Side-chain changes at a nanobody interface with a Brevundimonas XRE family regulator

The surface this nanobody covers is almost entirely helical, with exposed hydrophobic side chains lying among charged ones. It belongs to an XRE family transcriptional regulator from Brevundimonas, possibly one domain of the full protein. All structures and changes in binding described here are computed, not measured.

Target sequence: MQAFPQLIAGALREEWGESPSARKAVGLITNANERAVRNWFDGRNGPSGENLVRLIQHSDAVLSAVLRASRRDQLLPAVALMRLKASLQMAIDSLDEAFPSR

Starting nanobody: QVQLQESGGGLVQAGGSLRLSCAASGSSIRNAVMGWYRQAPGKQRELVAHSYPNQPPKYADSVKGRFTISRDNAKNTVYLQMNSLKPEDTAVYYCNAIIKRPSGEWAEYWGQGTQVTVSS

Backbone model:
Amino acid sequence: MQAFPQLIAGALREEWGESPSARKAVGLITNANERAVRNWFDGRNGPSGENLVRLIQHSDAVLSAVLRASRRDQLLPAVALMRLKASLQMAIDSLDEAFPSR
Amino acid sequence: QVQLQESGGGLVQAGGSLRLSCAASGSSIRNAVMGWYRQAPGKQRELVAHSYPNQPPKYADSVKGRFTISRDNAKNTVYLQMNSLKPEDTAVYYCNAIIKRPSGEWAEYWGQGTQVTVSS
């Protein structure tokens, strides 16, 4: 299993990418300073437990990484169903945007 | 291409109310960090409010209790309800989004702004 800082960095990059906008989003979600957020993306340091909870609130990738690292893979199908539900809702939103209700 | 369009600005007397809207197109705001900023003449742009998908909103101290940010994911729109307006609230109000592009990459977008003028 990867070291915790590297595990979280991988999940952050999967969820938000590596751009300045990604770091800004994560900083706003966690109320962490720019240097701390940059170190998380670089895999130098891991977030605190409180900040990890905030990241999980906004990222199924972070949640999935933690579940796999915790050997709780039996919960991954539930996460996948929630992701599917979210994707379907986004598709519905896109259709509503293109074809507004009359 | 993600675009943000503000509306609802105008002239209002002190003590009055306005509701600003920011309609997003090109991507869903469901998982976006949305915000309202304002810039008065000769001043730096400042945060007014942030809306998060899964956290309570955050407000600048100067507007707490008077302004309310909200979102309607079905309409892909963010609102700023501004009550008890004061002359010092006079500014151009900008919508901001940190939002996932269709390509999967997160990026930051700004609207063109809408003028709010509060007369005494």

Residues are numbered sequentially along each chain, not by an antibody scheme. Initially, CDR1 lies against target Gln89, Met90 and Asp93, CDR2 against target Leu28, Gln57 and His58, and CDR3 against the stretch from target Glu15 to Ala25. Each variant is made from, and compared with, the running best.

1. Carrying V33I and Y52F, the binder is predicted to bind the target more readily. In CDR1, Val33 touches only target Leu28, whereas the longer isoleucine also reaches Ala25 and Ile29. In CDR2, Phe52 keeps the tyrosine's contact with target Leu28 and adds Ile29. Both changes plausibly suit this hydrophobic patch, and both are carried forward.

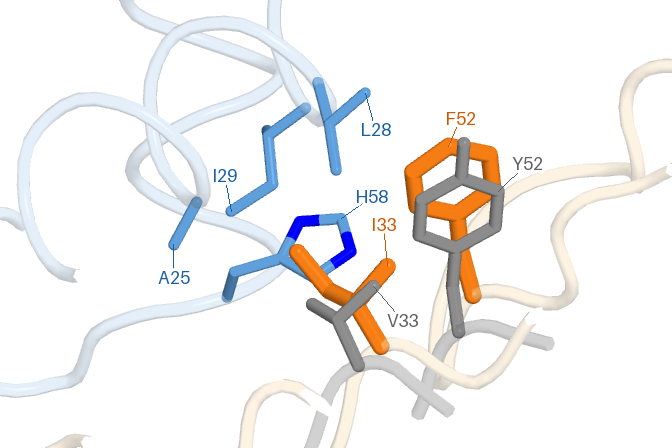
Y52F and V33I beside target Ala25, Leu28, Ile29 and His58, with old side chains gray, new ones orange and target residues blue. Only one of the repeated predictions is pictured each time, with dashes for its possible hydrogen bonds; the text goes by what most predictions agree on, which may be fewer bonds.

2. Together, H50F, K58R and A107V are computed to be favorable for binding. In CDR2, Phe50 replaces histidine with a nonpolar ring against target Leu28, and Arg58 keeps the hydrogen bond to target Asn31 while also resting against it. Val107 in CDR3 gives up a marginal contact with target Ser21. Elsewhere, binder Tyr37 and Asn96 engage target Lys24, and binder Gln55 bonds to target Arg54. The credit cannot be divided, and all three changes are kept.

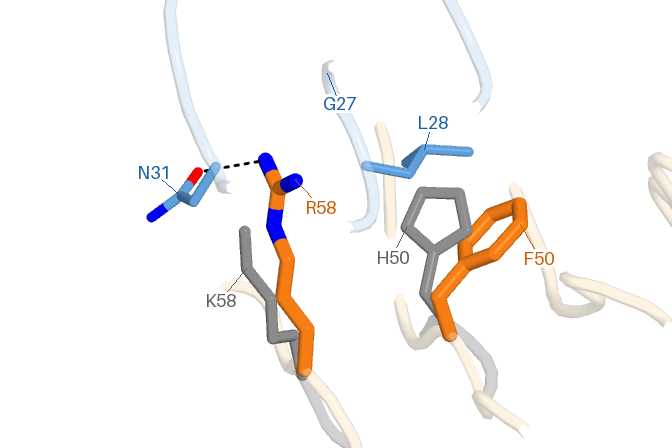
K58R and H50F near target Gly27, Leu28 and Asn31.

3. The F52Y, P102Y variant is expected to lose affinity. The restored Tyr52 hydrogen-bonds to the backbone of target Leu28 but leaves Ile29, and binder Pro53 and Asn54 lose their packing around target His58. That loss may outweigh the new contacts that Tyr102 in CDR3 makes with target Met90 and Ala91.

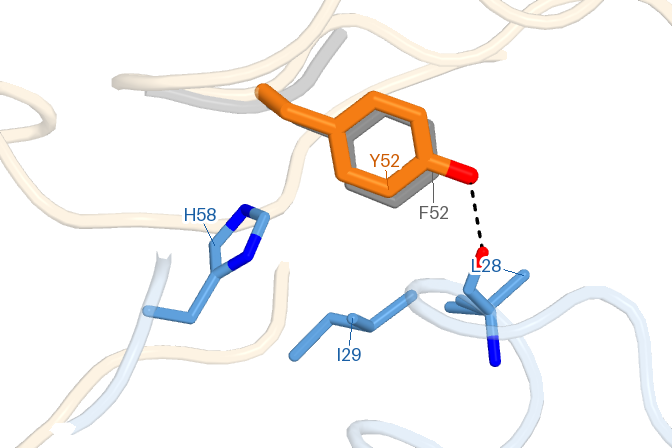
F52Y with target Leu28, Ile29 and His58.

4. The I33V, E108Y variant binds much worse in the model, which finds no reliable placement for it. Valine shortens the binder's reach into the hydrophobic patch, and tyrosine removes the charge that pairs CDR3's Glu108 with target Lys24. Since the starting design accommodates Val33, the lost salt bridge is the likelier cause.

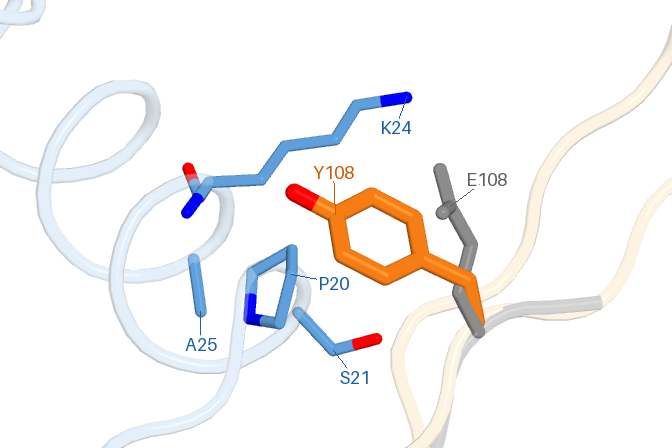
E108Y, laid onto the earlier design's pose, near target Ser21 and Lys24.

5. With R30V and R58Q, the binder is predicted to bind less readily. Arg30 in CDR1 lies against target Gln89 and forms a salt bridge with Asp93; valine does neither. Gln58 still hydrogen-bonds to target Asn31 but no longer packs against it. Both arginines probably contribute through their reach, and Arg30 through its charge too.

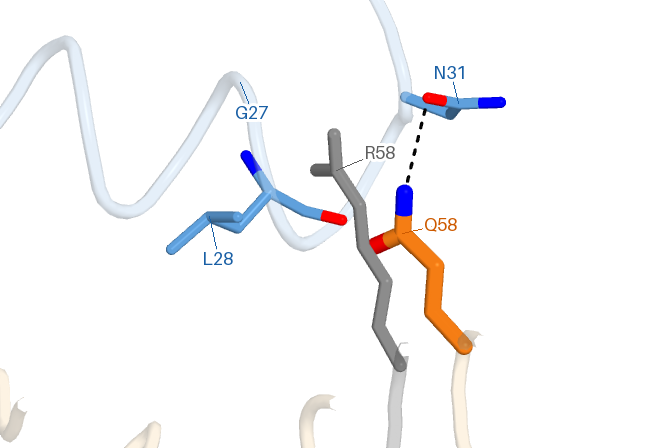
R58Q near target Gly27, Leu28 and Asn31.

6. The pair P102G and E108L is computed to be strongly unfavorable, leaving no dependable model of the complex. Binder Pro102 has no stable target contact to lose, although glycine may loosen CDR3. Leucine, like tyrosine before it, cannot pair with target Lys24, which again suggests a need for an acid at binder position 108.

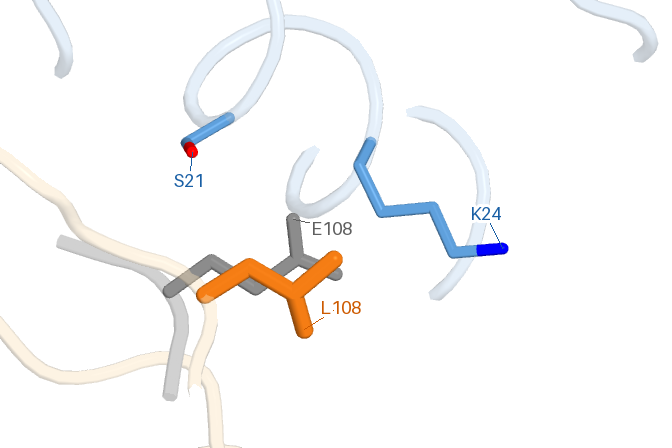
E108L beside target Ser21 and Lys24.

7. The F52W, R58L, N96H variant is expected to lose much of its affinity, and cannot be placed on the target with confidence. It enlarges the ring beside target Leu28 and Ile29, removes the group that bonds to target Asn31, and replaces the CDR3 asparagine that bonds to target Lys24. Any of these could be responsible.

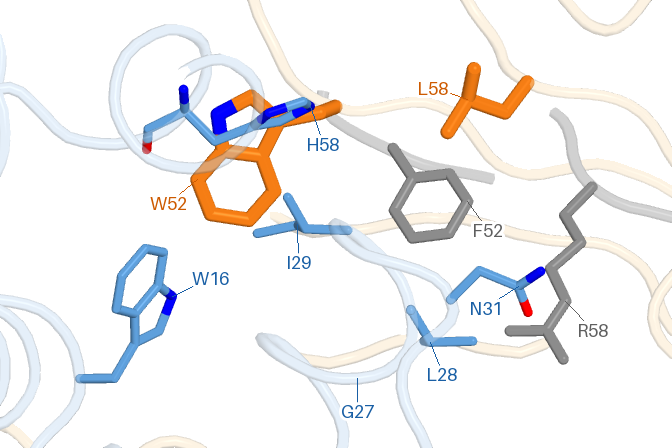
F52W and R58L near target Leu28, Ile29 and Asn31.

8. The S27F, I98F variant is modelled as binding far worse. Position 27 in CDR1 keeps its backbone hydrogen bond to target Glu97. In CDR3, Phe98 adds target Ser21 and Leu28 to the isoleucine's contacts with Lys24 and Ala25. However, binder Ile33 loses target Ala25 and Leu28, and binder Tyr37 loses its bond to Lys24, suggesting that the ring displaces its neighbors.

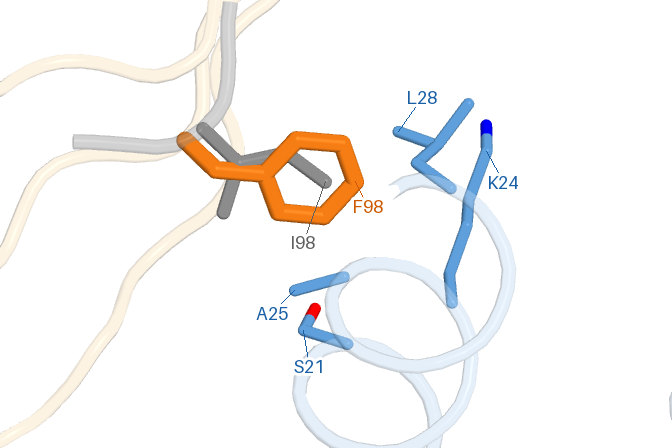
I98F among target Ser21, Lys24, Ala25 and Leu28.

9. Given F52L and E108D, the binder is predicted to engage the target less readily. Leu52 holds target Ile29 but not Leu28. Asp108 preserves the salt bridge to target Lys24 without the glutamate's packing, and binder Tyr37, Pro53 and Asn54 also shed contacts. Charge alone may not be enough at position 108.

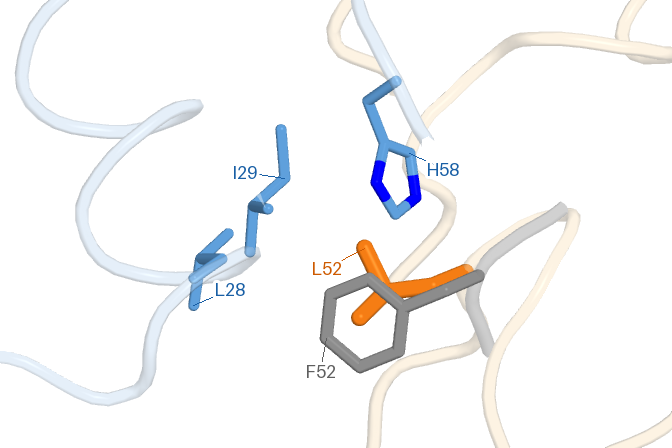
F52L with target Leu28, Ile29 and His58.

10. The combination of R30N, F52I and R58K is unfavorable in the calculation. Asn30 loses target Gln89 and the salt bridge to Asp93. Ile52 still touches target Leu28 and Ile29, while Lys58 hydrogen-bonds to their backbone in place of target Asn31. Binder Ile33, Pro53 and Asn54 each lose a contact. The missing salt bridge, shared with variant 5, is a plausible contributor.

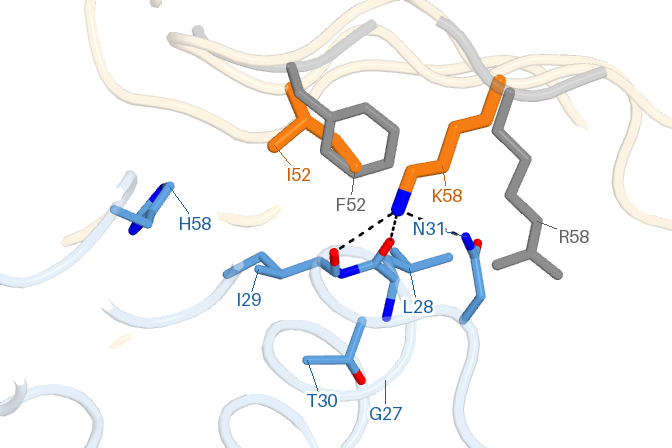
R58K and F52I near target Leu28, Ile29, Asn31 and His58.

11. The F52L, Q55G variant is expected to roughly keep the affinity of the running best. Leu52 trades target Leu28 for His58. Glycine removes Gln55's contacts with target Ile29, Arg54 and His58, while the backbone of binder Asn54 gains a bond to His58. CDR2 seems able to compensate, which points toward Asp108 as the problem in variant 9. Neither change is retained.

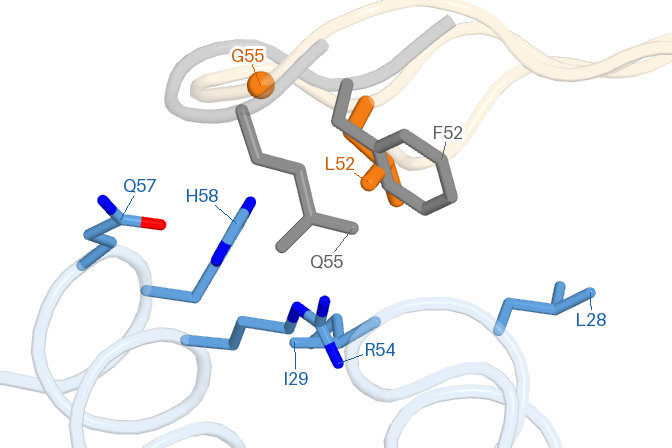
F52L and Q55G near target Leu28, Ile29, Arg54 and His58.

12. The N31F, I33L variant binds the target far better in the model. Binder Asn31 has no lasting contact, but phenylalanine there lies against target Ala86 and Met90, and binder Ser28 also gains Met90. Leu33 keeps target Ala25 and Ile29 while releasing Leu28. Covering a second hydrophobic patch is the likeliest source of the gain, though neither change is tested alone. Both enter the running best.

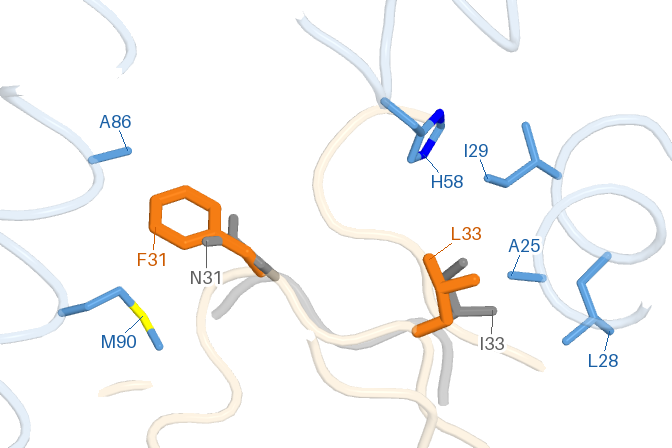
I33L and N31F with target Ala25, Ile29, Ala86 and Met90.

13. Bearing S28T, F31L and F52W, the binder is predicted to bind much less readily. In CDR1, Thr28 loses target Met90 and the serine's hydrogen bond to Asp93, while Leu31 only grazes Met90. Trp52 shifts from target Leu28 toward His58. Both hydrophobic patches thus appear less well covered.

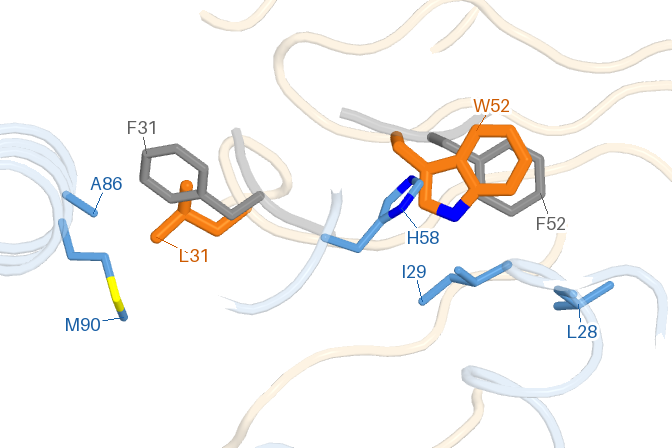
F52W and F31L near target Leu28, His58, Ala86 and Met90.

14. F31N with N54R is computed to be unfavorable for binding. Restoring binder Asn31 abandons target Ala86 and Met90, consistent with the ring's proposed role. In CDR2, Arg54 still touches target Gln57, but lacks the asparagine's bond to that residue's backbone and its contact with target His58.

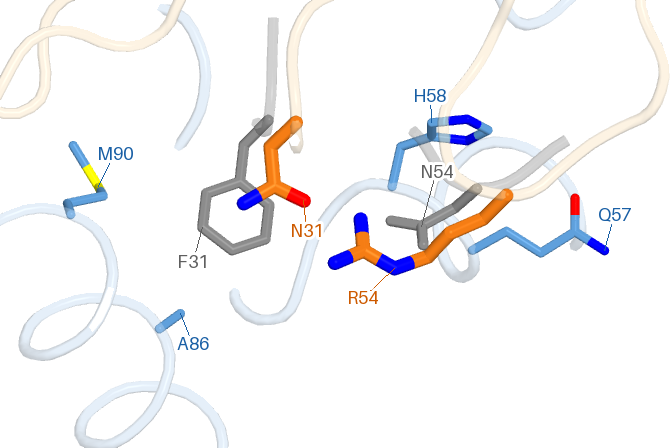
N54R and F31N with target Gln57, His58, Ala86 and Met90.

15. The F50W, N96Y variant is expected to lose affinity sharply. Trp50 touches target Leu28 just as phenylalanine does. Tyr96 replaces a hydrogen bond to target Lys24 with packing, and the binder's framework Tyr37 loses that lysine altogether. The added bulk probably disrupts the polar groups around it.

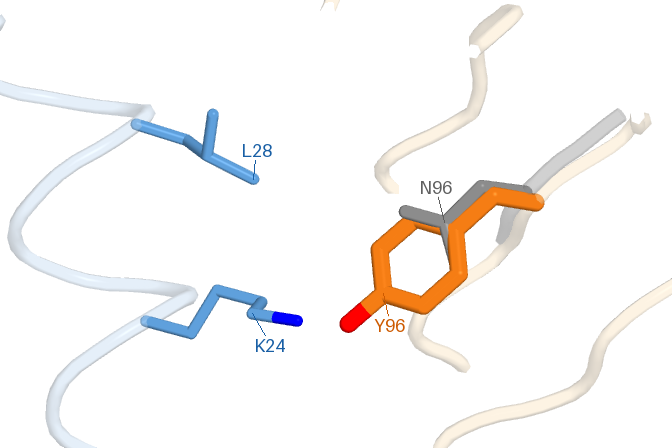
N96Y beside target Lys24 and Leu28.

16. The G26N, L33W variant is modelled as a far weaker binder. In CDR1, Asn26 loses the glycine's backbone bond to target Glu97. Trp33 extends beyond target Ala25 and Ile29 to Trp16 and His58, but binder Pro53 loses His58 and binder Asn54 its bond to target Gln57. Despite its wider reach, the indole may push CDR2 out of position.

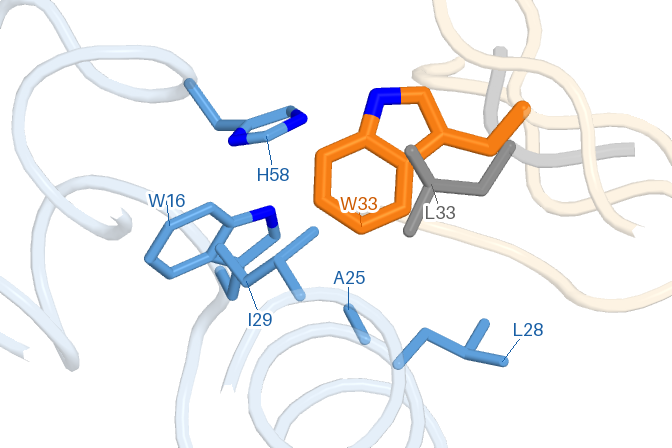
L33W among target Trp16, Ala25, Ile29 and His58.

17. With S28I and R30H, the binder is predicted to bind far less readily. Ile28 cannot make the serine's hydrogen bond to target Asp93 and loses Met90, while His30 reduces the salt bridge with Asp93 to a hydrogen bond. Binder Gly26 and Trp106 also lose bonds, to target Glu97 and Glu15 respectively. Weakening both partners of Asp93 probably unsettles CDR1.

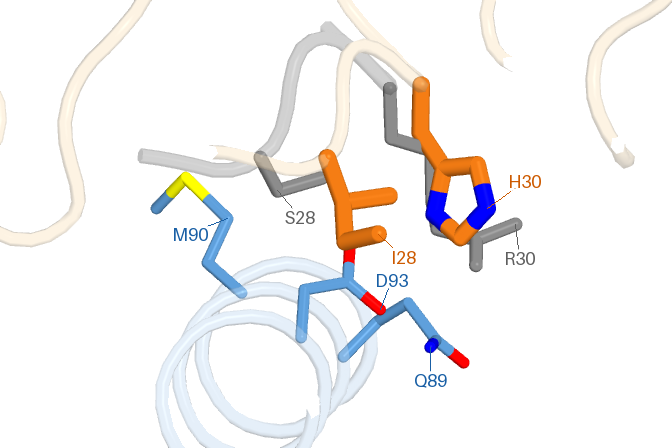
R30H and S28I near target Gln89, Met90 and Asp93.

The best design overall is variant 12, which differs from the start by N31F, V33L, H50F, Y52F, K58R and A107V. It is predicted to bind far better than the starting nanobody, with a confidently modelled interface.

Final nanobody: QVQLQESGGGLVQAGGSLRLSCAASGSSIRFALMGWYRQAPGKQRELVAFSFPNQPPRYADSVKGRFTISRDNAKNTVYLQMNSLKPEDTAVYYCNAIIKRPSGEWVEYWGQGTQVTVSS

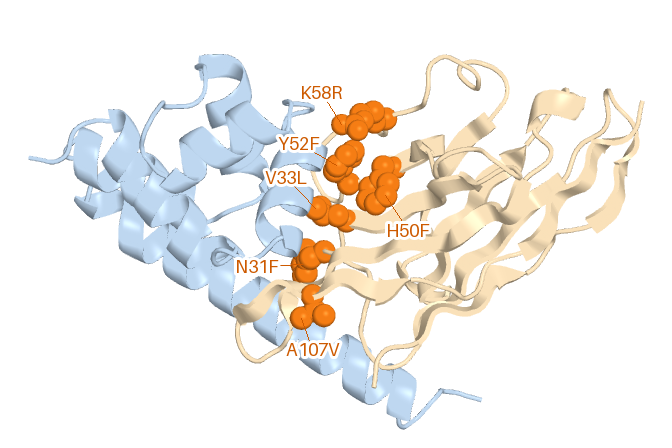
The final complex, with the target pale blue, the binder pale orange and side chains that differ from the start as orange spheres.

The predictions favor a binder that covers two hydrophobic patches, although every position here is judged from combined changes. Target Ala25, Leu28 and Ile29 suit leucine or isoleucine at binder position 33, phenylalanine at 50 and 52, and isoleucine at 98. Target Ala86 and Met90 suit phenylalanine at binder position 31.

Around these patches, the models favor matched polar partners: binder Glu108, Asn96 and Tyr37 for target Lys24, binder Arg30 and Ser28 for target Asp93, binder Arg58 for target Asn31, and binder Asn54 for the backbone of target Gln57. They argue against giving up the salt bridges at binder positions 30 and 108, and against tryptophan at 33, 50 or 52 or larger rings at 96 and 98, where added bulk tends to come with the loss of neighboring contacts.